Client: The target is a peroxiredoxin from the TACK group: MSGKMAIVVFSGTIDKLMAVGVLSSAGAALGMEVQIFATFWGLQSLRKDVAANNTRISKEWEEMKQPMLNIMKEKKAPSWLDLIKQAKNVGNVKIHACAMTFDLFGYKKEDLLDIVDDVVGAGEFLEYAKGADIVLFI

The starting minibinder is: SRELYRQIERYSREIEEAHRQIDKLEREARRVERAAARSGGEERARLERQANRIKVRILAHKTKVSADMMMIVAPKALLQ

Predicted starting complex, target first:
Amino acid sequence: MSGKMAIVVFSGTIDKLMAVGVLSSAGAALGMEVQIFATFWGLQSLRKDVAANNTRISKEWEEMKQPMLNIMKEKKAPSWLDLIKQAKNVGNVKIHACAMTFDLFGYKKEDLLDIVDDVVGAGEFLEYAKGADIVLFI
Amino acid sequence: SRELYRQIERYSREIEEAHRQIDKLEREARRVERAAARSGGEERARLERQANRIKVRILAHKTKVSADMMMIVAPKALLQ
């Protein structure tokens, strides 16, 4: 399968970031072009000082947080970040940081993980999303 | 509750099998990568494509581990 998937990652909770990991991995395995646009809390989650220690979970899953974390450890489940890194390693996956969020939060490129490819504006994001076969907001 | 225990057992077995496959495939990918490093030209390119195909299979198994793990979370929470 070929084609293009665009994913806007707004959320920074690990349940939603796992969905990004699974979808980008599936896209990579199918030979799709995968364009990820990280903004707001999604972008914060790609900071060097946040990514590995992120245990935030959606409020609707609050009671399942500790069981989920315990089972992930017990079963040696890949993290959301592991999946994204591996998808990028085997497939055509690009990760773009939102320039507006950069300005708003005072980020520098060096604050972000090396897997972040560039910093782009909203106009550039819209060009990436234009013509995509699948467009997701997470 | 008997159904919840069966669900946990089933997906735990699938996770264990997926990890066995990942380990096997990781060893194979490393072997192919070493062979590629000793090769040049078209043979190296061919071996690099082979290693990439193995890594895609590894990723598929890792994704399955994550999905199967999620199938265990709710049953375990309900049995508390």

Consultant: All the structures and binding outcomes here are predictions from modeled complexes, not measurements.

Client: The first step is K76Y, in the binder's second helix. K76 packs against target I71 and forms a salt bridge with E74. Does the variant hold on more tightly?

Consultant: Seemingly yes, by the prediction. Tyrosine gives up the salt bridge but keeps I71, a greasy neighbor that probably suits its ring. Elsewhere, binder T63 gains a hydrogen bond to target S25 and contact with A26, and binder S66 meets target M18. K76Y joins the running best.

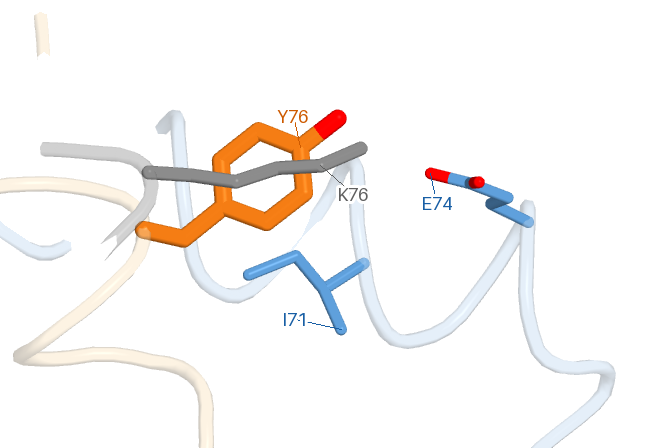
K76Y beside target I71 and E74, with the old side chain gray, the new one orange and target residues blue. These views use one predicted model apiece and draw its polar contacts as dashes; a bond that most other predictions lack is treated as absent in the text.

Client: L59, on the same helix, sits against target S25, Q86, A87 and V90. Tell me what L59M does to affinity.

Consultant: It lowers predicted affinity sharply. Methionine also reaches target A28 and A29, but binder T63 loses S25 and A26, and binder M70 loses M18. The longer chain may unseat the helix.

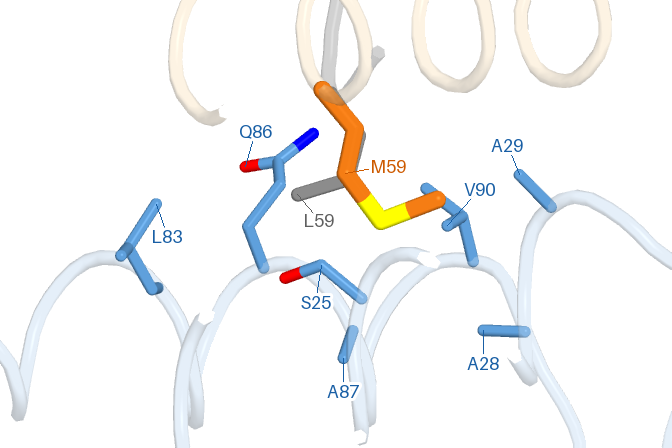
L59M among target S25, A28, A29, Q86, A87 and V90.

Client: Does S12E+L59K enhance binding? S12, in the first helix, hydrogen-bonds to target K75, and L59 fills the site just described.

Consultant: No, predicted binding falls steeply, and no reliable complex emerges. Burying lysine's charge in leucine's place is a plausible cause, though S12E could contribute.

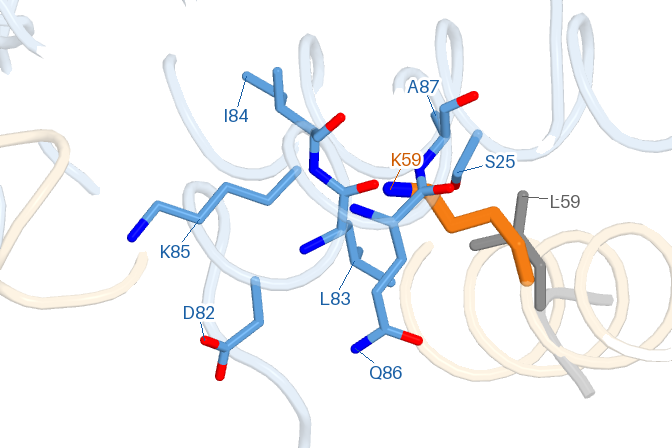
L59K, overlaid on the earlier pose, near target S25, Q86 and A87.

Client: H19, also in the first helix, hydrogen-bonds to the backbone of target K75 and rests on target K76. Does H19N give better affinity than the running best has?

Consultant: No, poorer predicted affinity. Asparagine keeps the hydrogen bond but loses target K76, and binder I72 leaves K75. The ring's packing apparently matters too.

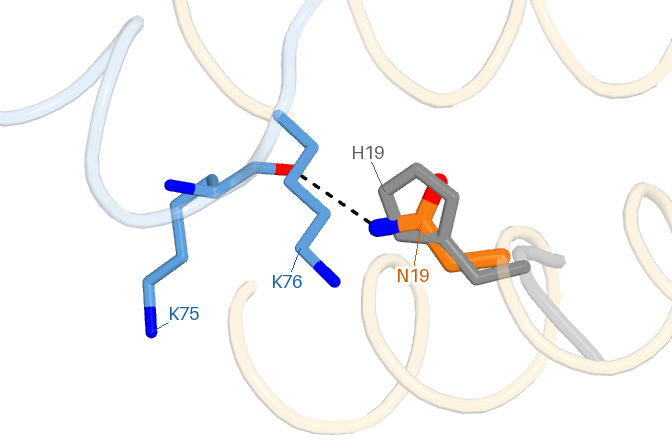
H19N beside target K75 and K76.

Client: Binder I15 leans on target K75, and binder Y76 on I71. Does I15E+Y76H improve binding?

Consultant: No, it is predicted to make binding much worse, with no dependable pose. Both replacements are more polar and may weaken packing, but their effects can't be separated.

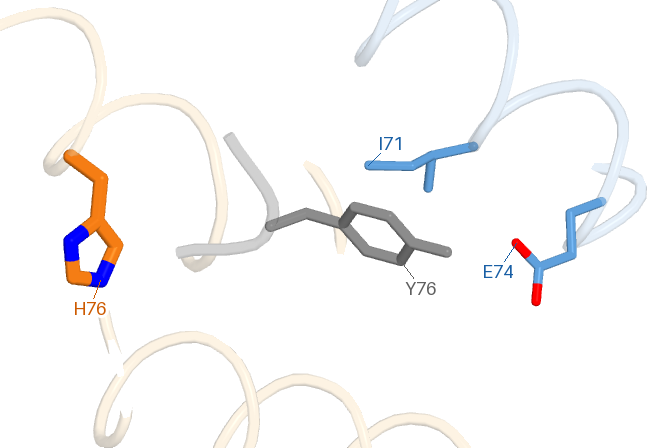
Y76H, overlaid on the earlier pose, near target I71 and E74.

Client: Is I15K+M69K likely to be harmful? I15 touches target K75, while M69 nestles against target I71, M72 and A77.

Consultant: Yes, likely very harmful: the prediction finds no convincing arrangement. One lysine would face the target's positive K75 and the other a nonpolar patch, so either could be responsible.

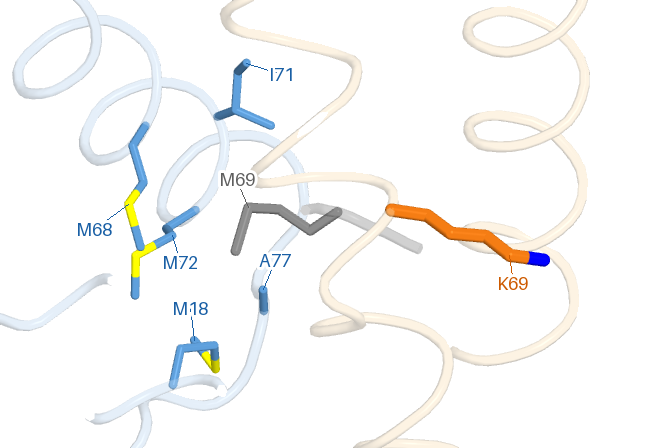
M69K, overlaid on the earlier pose, near target I71, M72 and A77.

Client: L59K+Y76F replaces the leucine by target A87 and V90 and the tyrosine on I71. Does this variant hold on more tightly?

Consultant: Seemingly not; its predicted grip loosens greatly, and its placement is uncertain. Phenylalanine merely drops a hydroxyl, so I suspect L59K, though neither change appears alone.

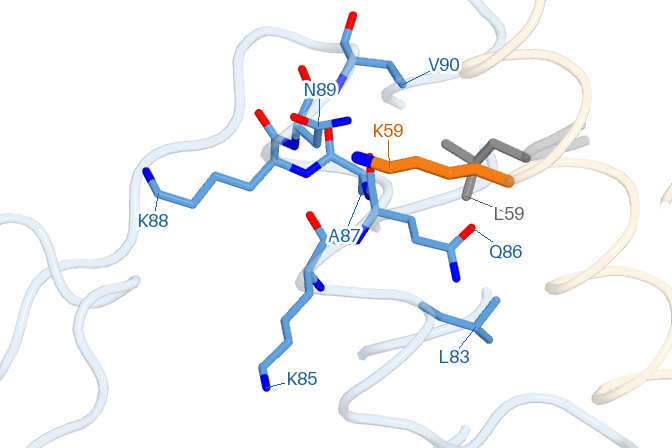
L59K, overlaid on the earlier pose, near target Q86, A87 and V90.

Client: A67, in the binder's second helix, touches target V22. Tell me what A67Q does to affinity.

Consultant: It lowers it in the prediction. Glutamine only grazes V22. Binder M70 trades target M18 for W61, and binder T63 loses S25 and A26. The larger, polar side chain probably shifts the helix.

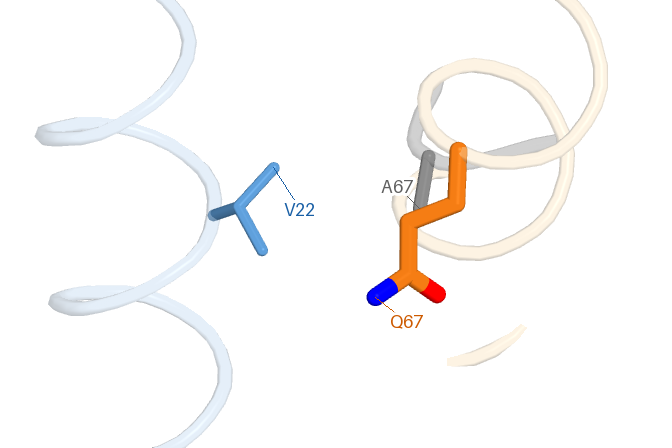
A67Q beside target V22.

Client: Does Y76W, swapping the ring that lies on target I71, enhance binding?

Consultant: No, predicted binding is essentially unaltered. Tryptophan keeps I71 and adds target P67 without evident benefit. Either ring seems to serve, and tyrosine stays.

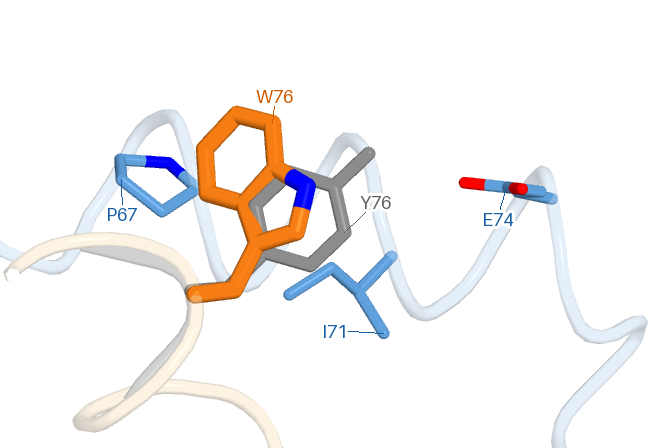
Y76W near target P67, I71 and E74.

Client: Binder S66 touches target M18 and hydrogen-bonds to the backbone of P78. Does S66E give better affinity than the running best has?

Consultant: No, far poorer predicted affinity. Glutamate loses that bond and lies among the target's nonpolar M18, V22 and L83, probably a costly place for a charge. Binder K62 also loses P78, and binder T63 loses S25 and A26.

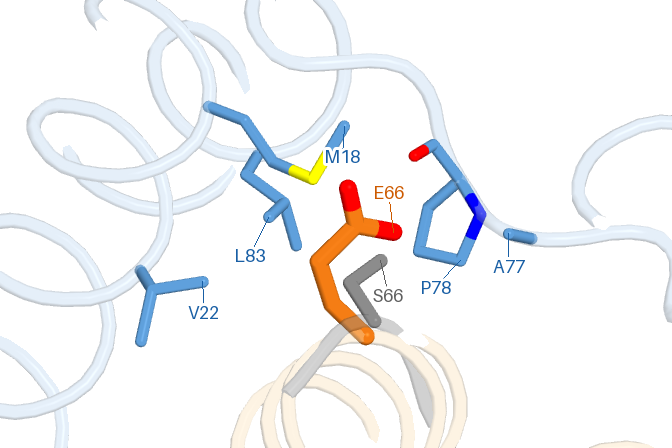
S66E among target M18, V22, P78 and L83.

Client: Binder M70 contacts target M18 and M68, and binder A77 contacts target M64 and P67. Does M70F+A77V improve binding?

Consultant: No, it makes predicted binding worse. Both keep their partners, and binder M69 gains M68, but binder T63 loses S25 and A26, and binder I72 loses K75. Added bulk at either position may displace the helix.

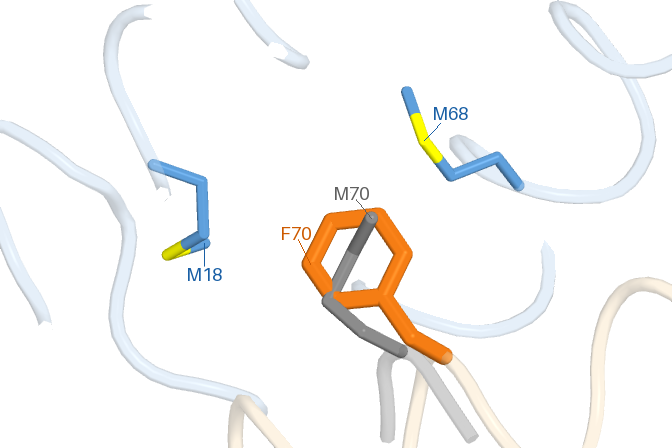
M70F against target M18 and M68.

Client: Binder V65 rests on target A77 and P78, and S66 touches M18 and bonds to P78's backbone. Is V65P+S66Y likely to be harmful?

Consultant: Yes, severely so in the prediction, which settles on no trustworthy pose. Proline could disrupt the middle of the helix, and tyrosine could overfill serine's space.

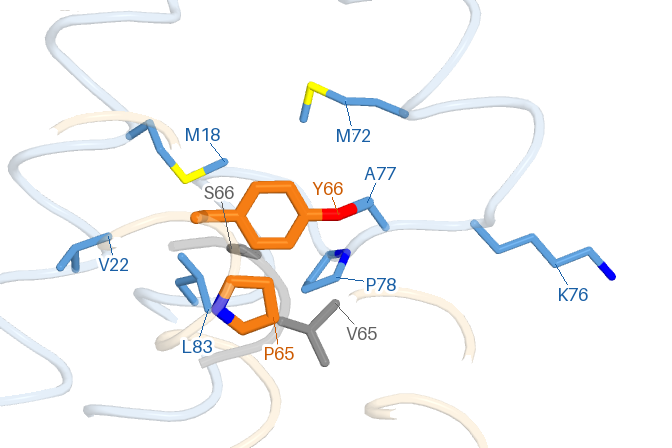
V65P+S66Y near target M18, A77 and P78.

Client: I15 and H19 both meet target K75, and H19 also touches target K76. Does the I15Q+H19D variant hold on more tightly?

Consultant: Seemingly not; its predicted grip is far looser, with no credible complex. Aspartate might look suited to those lysines, but losing the isoleucine and histidine packing may outweigh any attraction.

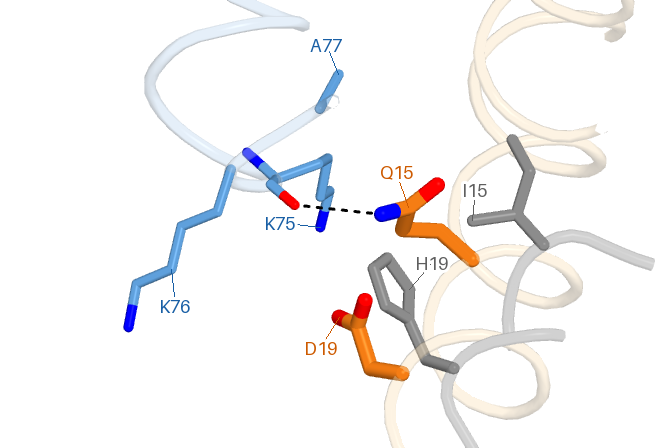
I15Q+H19D near target K75, K76 and A77.

Client: In the binder's second helix, N52 just brushes target V90, and A74 hardly reaches M64. Tell me what N52H+A74P does to affinity.

Consultant: It raises predicted affinity. H52 hydrogen-bonds to V90's backbone, and P74 packs against target W61. Binder M70 and V73 also gain W61, although binder I72 loses K75. The new bond, the cluster around the tryptophan, or both could explain the gain. Both changes enter the running best.

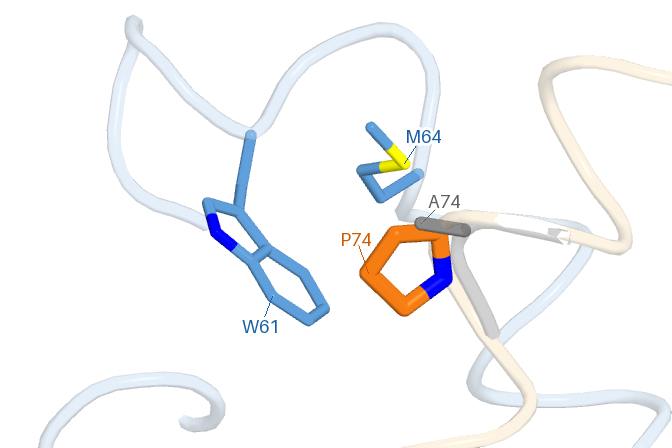
A74P beside target W61 and M64.

Client: L59P+A67D replaces the leucine against target S25, Q86, A87 and V90, and the alanine against V22. Does it enhance binding?

Consultant: No, it greatly reduces predicted binding, leaving the pose unresolved. Proline may distort the helix, while aspartate would press a charge against valine.

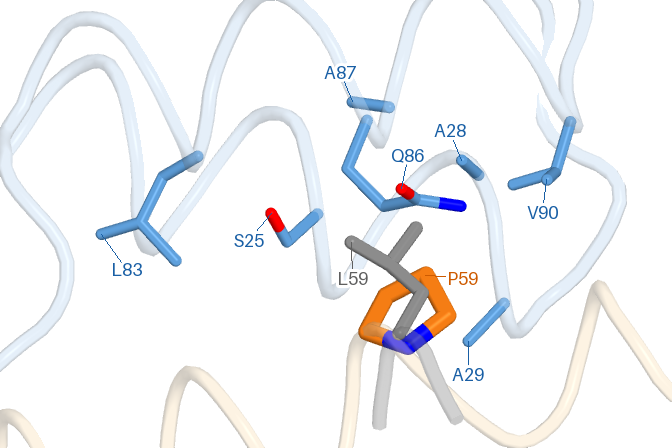
L59P near target S25, Q86, A87 and V90.

Client: V56 touches target A29 and V90, next to L59's site. Does V56I+L59P give better affinity than the running best has?

Consultant: No, much poorer predicted affinity. I56 scarcely reaches either partner, and P59 loses S25 and A87. Binder V73 gains target P67, but the bonds from binder H52 to V90 and T63 to S25 vanish, as does K62's contact with P78. Proline is the likelier cause, though V56I may share the blame.

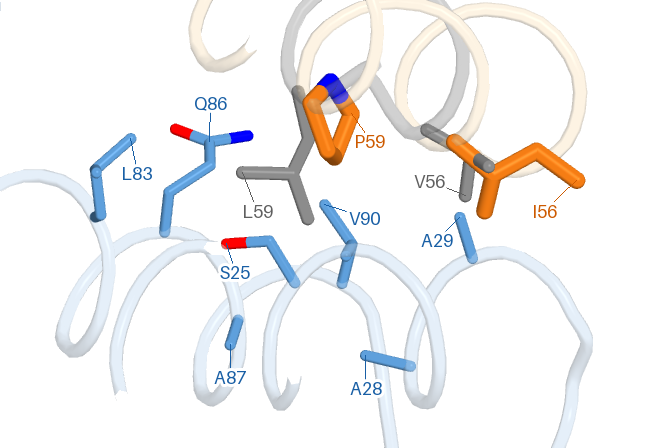
V56I+L59P near target S25, A29, Q86, A87 and V90.

Client: Which design comes out best overall?

Consultant: The one carrying N52H+A74P+K76Y, which has a confidently modeled interface and is predicted to bind far better than the start.

Its sequence is: SRELYRQIERYSREIEEAHRQIDKLEREARRVERAAARSGGEERARLERQAHRIKVRILAHKTKVSADMMMIVPPYALLQ

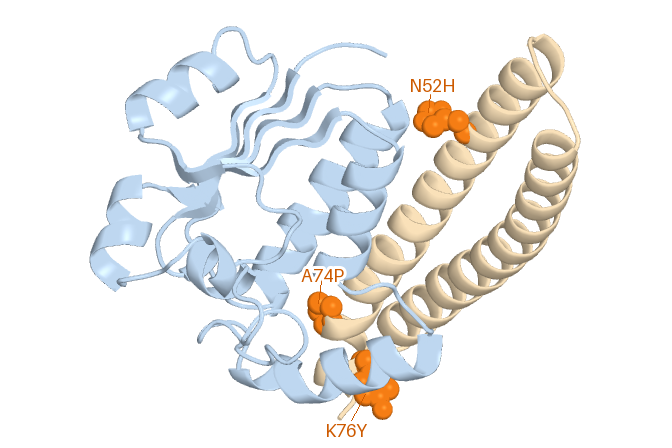
The final complex, with the target pale blue, the binder pale orange and the changed side chains as orange spheres.

Client: What does this target want from a binder?

Consultant: The predictions favor a closely fitted, largely nonpolar second helix. Leucine is preferred at binder position 59, against target S25, Q86, A87 and V90; even methionine fares badly. Small residues suit 66 and 67, by target M18 and V22. Binder V56, V65, M69, M70 and V73 supply further packing, and tyrosine or tryptophan at 76 covers target I71. H52 and P74 are favored as a pair, reaching target V90 and W61.

Hydrogen bonds run from binder K62 to target Q86, T63 to S25, and S66 to P78's backbone; the T63 bond disappears in several weaker variants. On the first helix, the predictions support keeping S12, I15 and H19 against the target's K75 and K76. They disfavor charges in nonpolar patches, extra bulk at the center of the interface, and variants with proline at 59 or 65. Reaching more target residues is not enough if the rest of the helix loses its fit.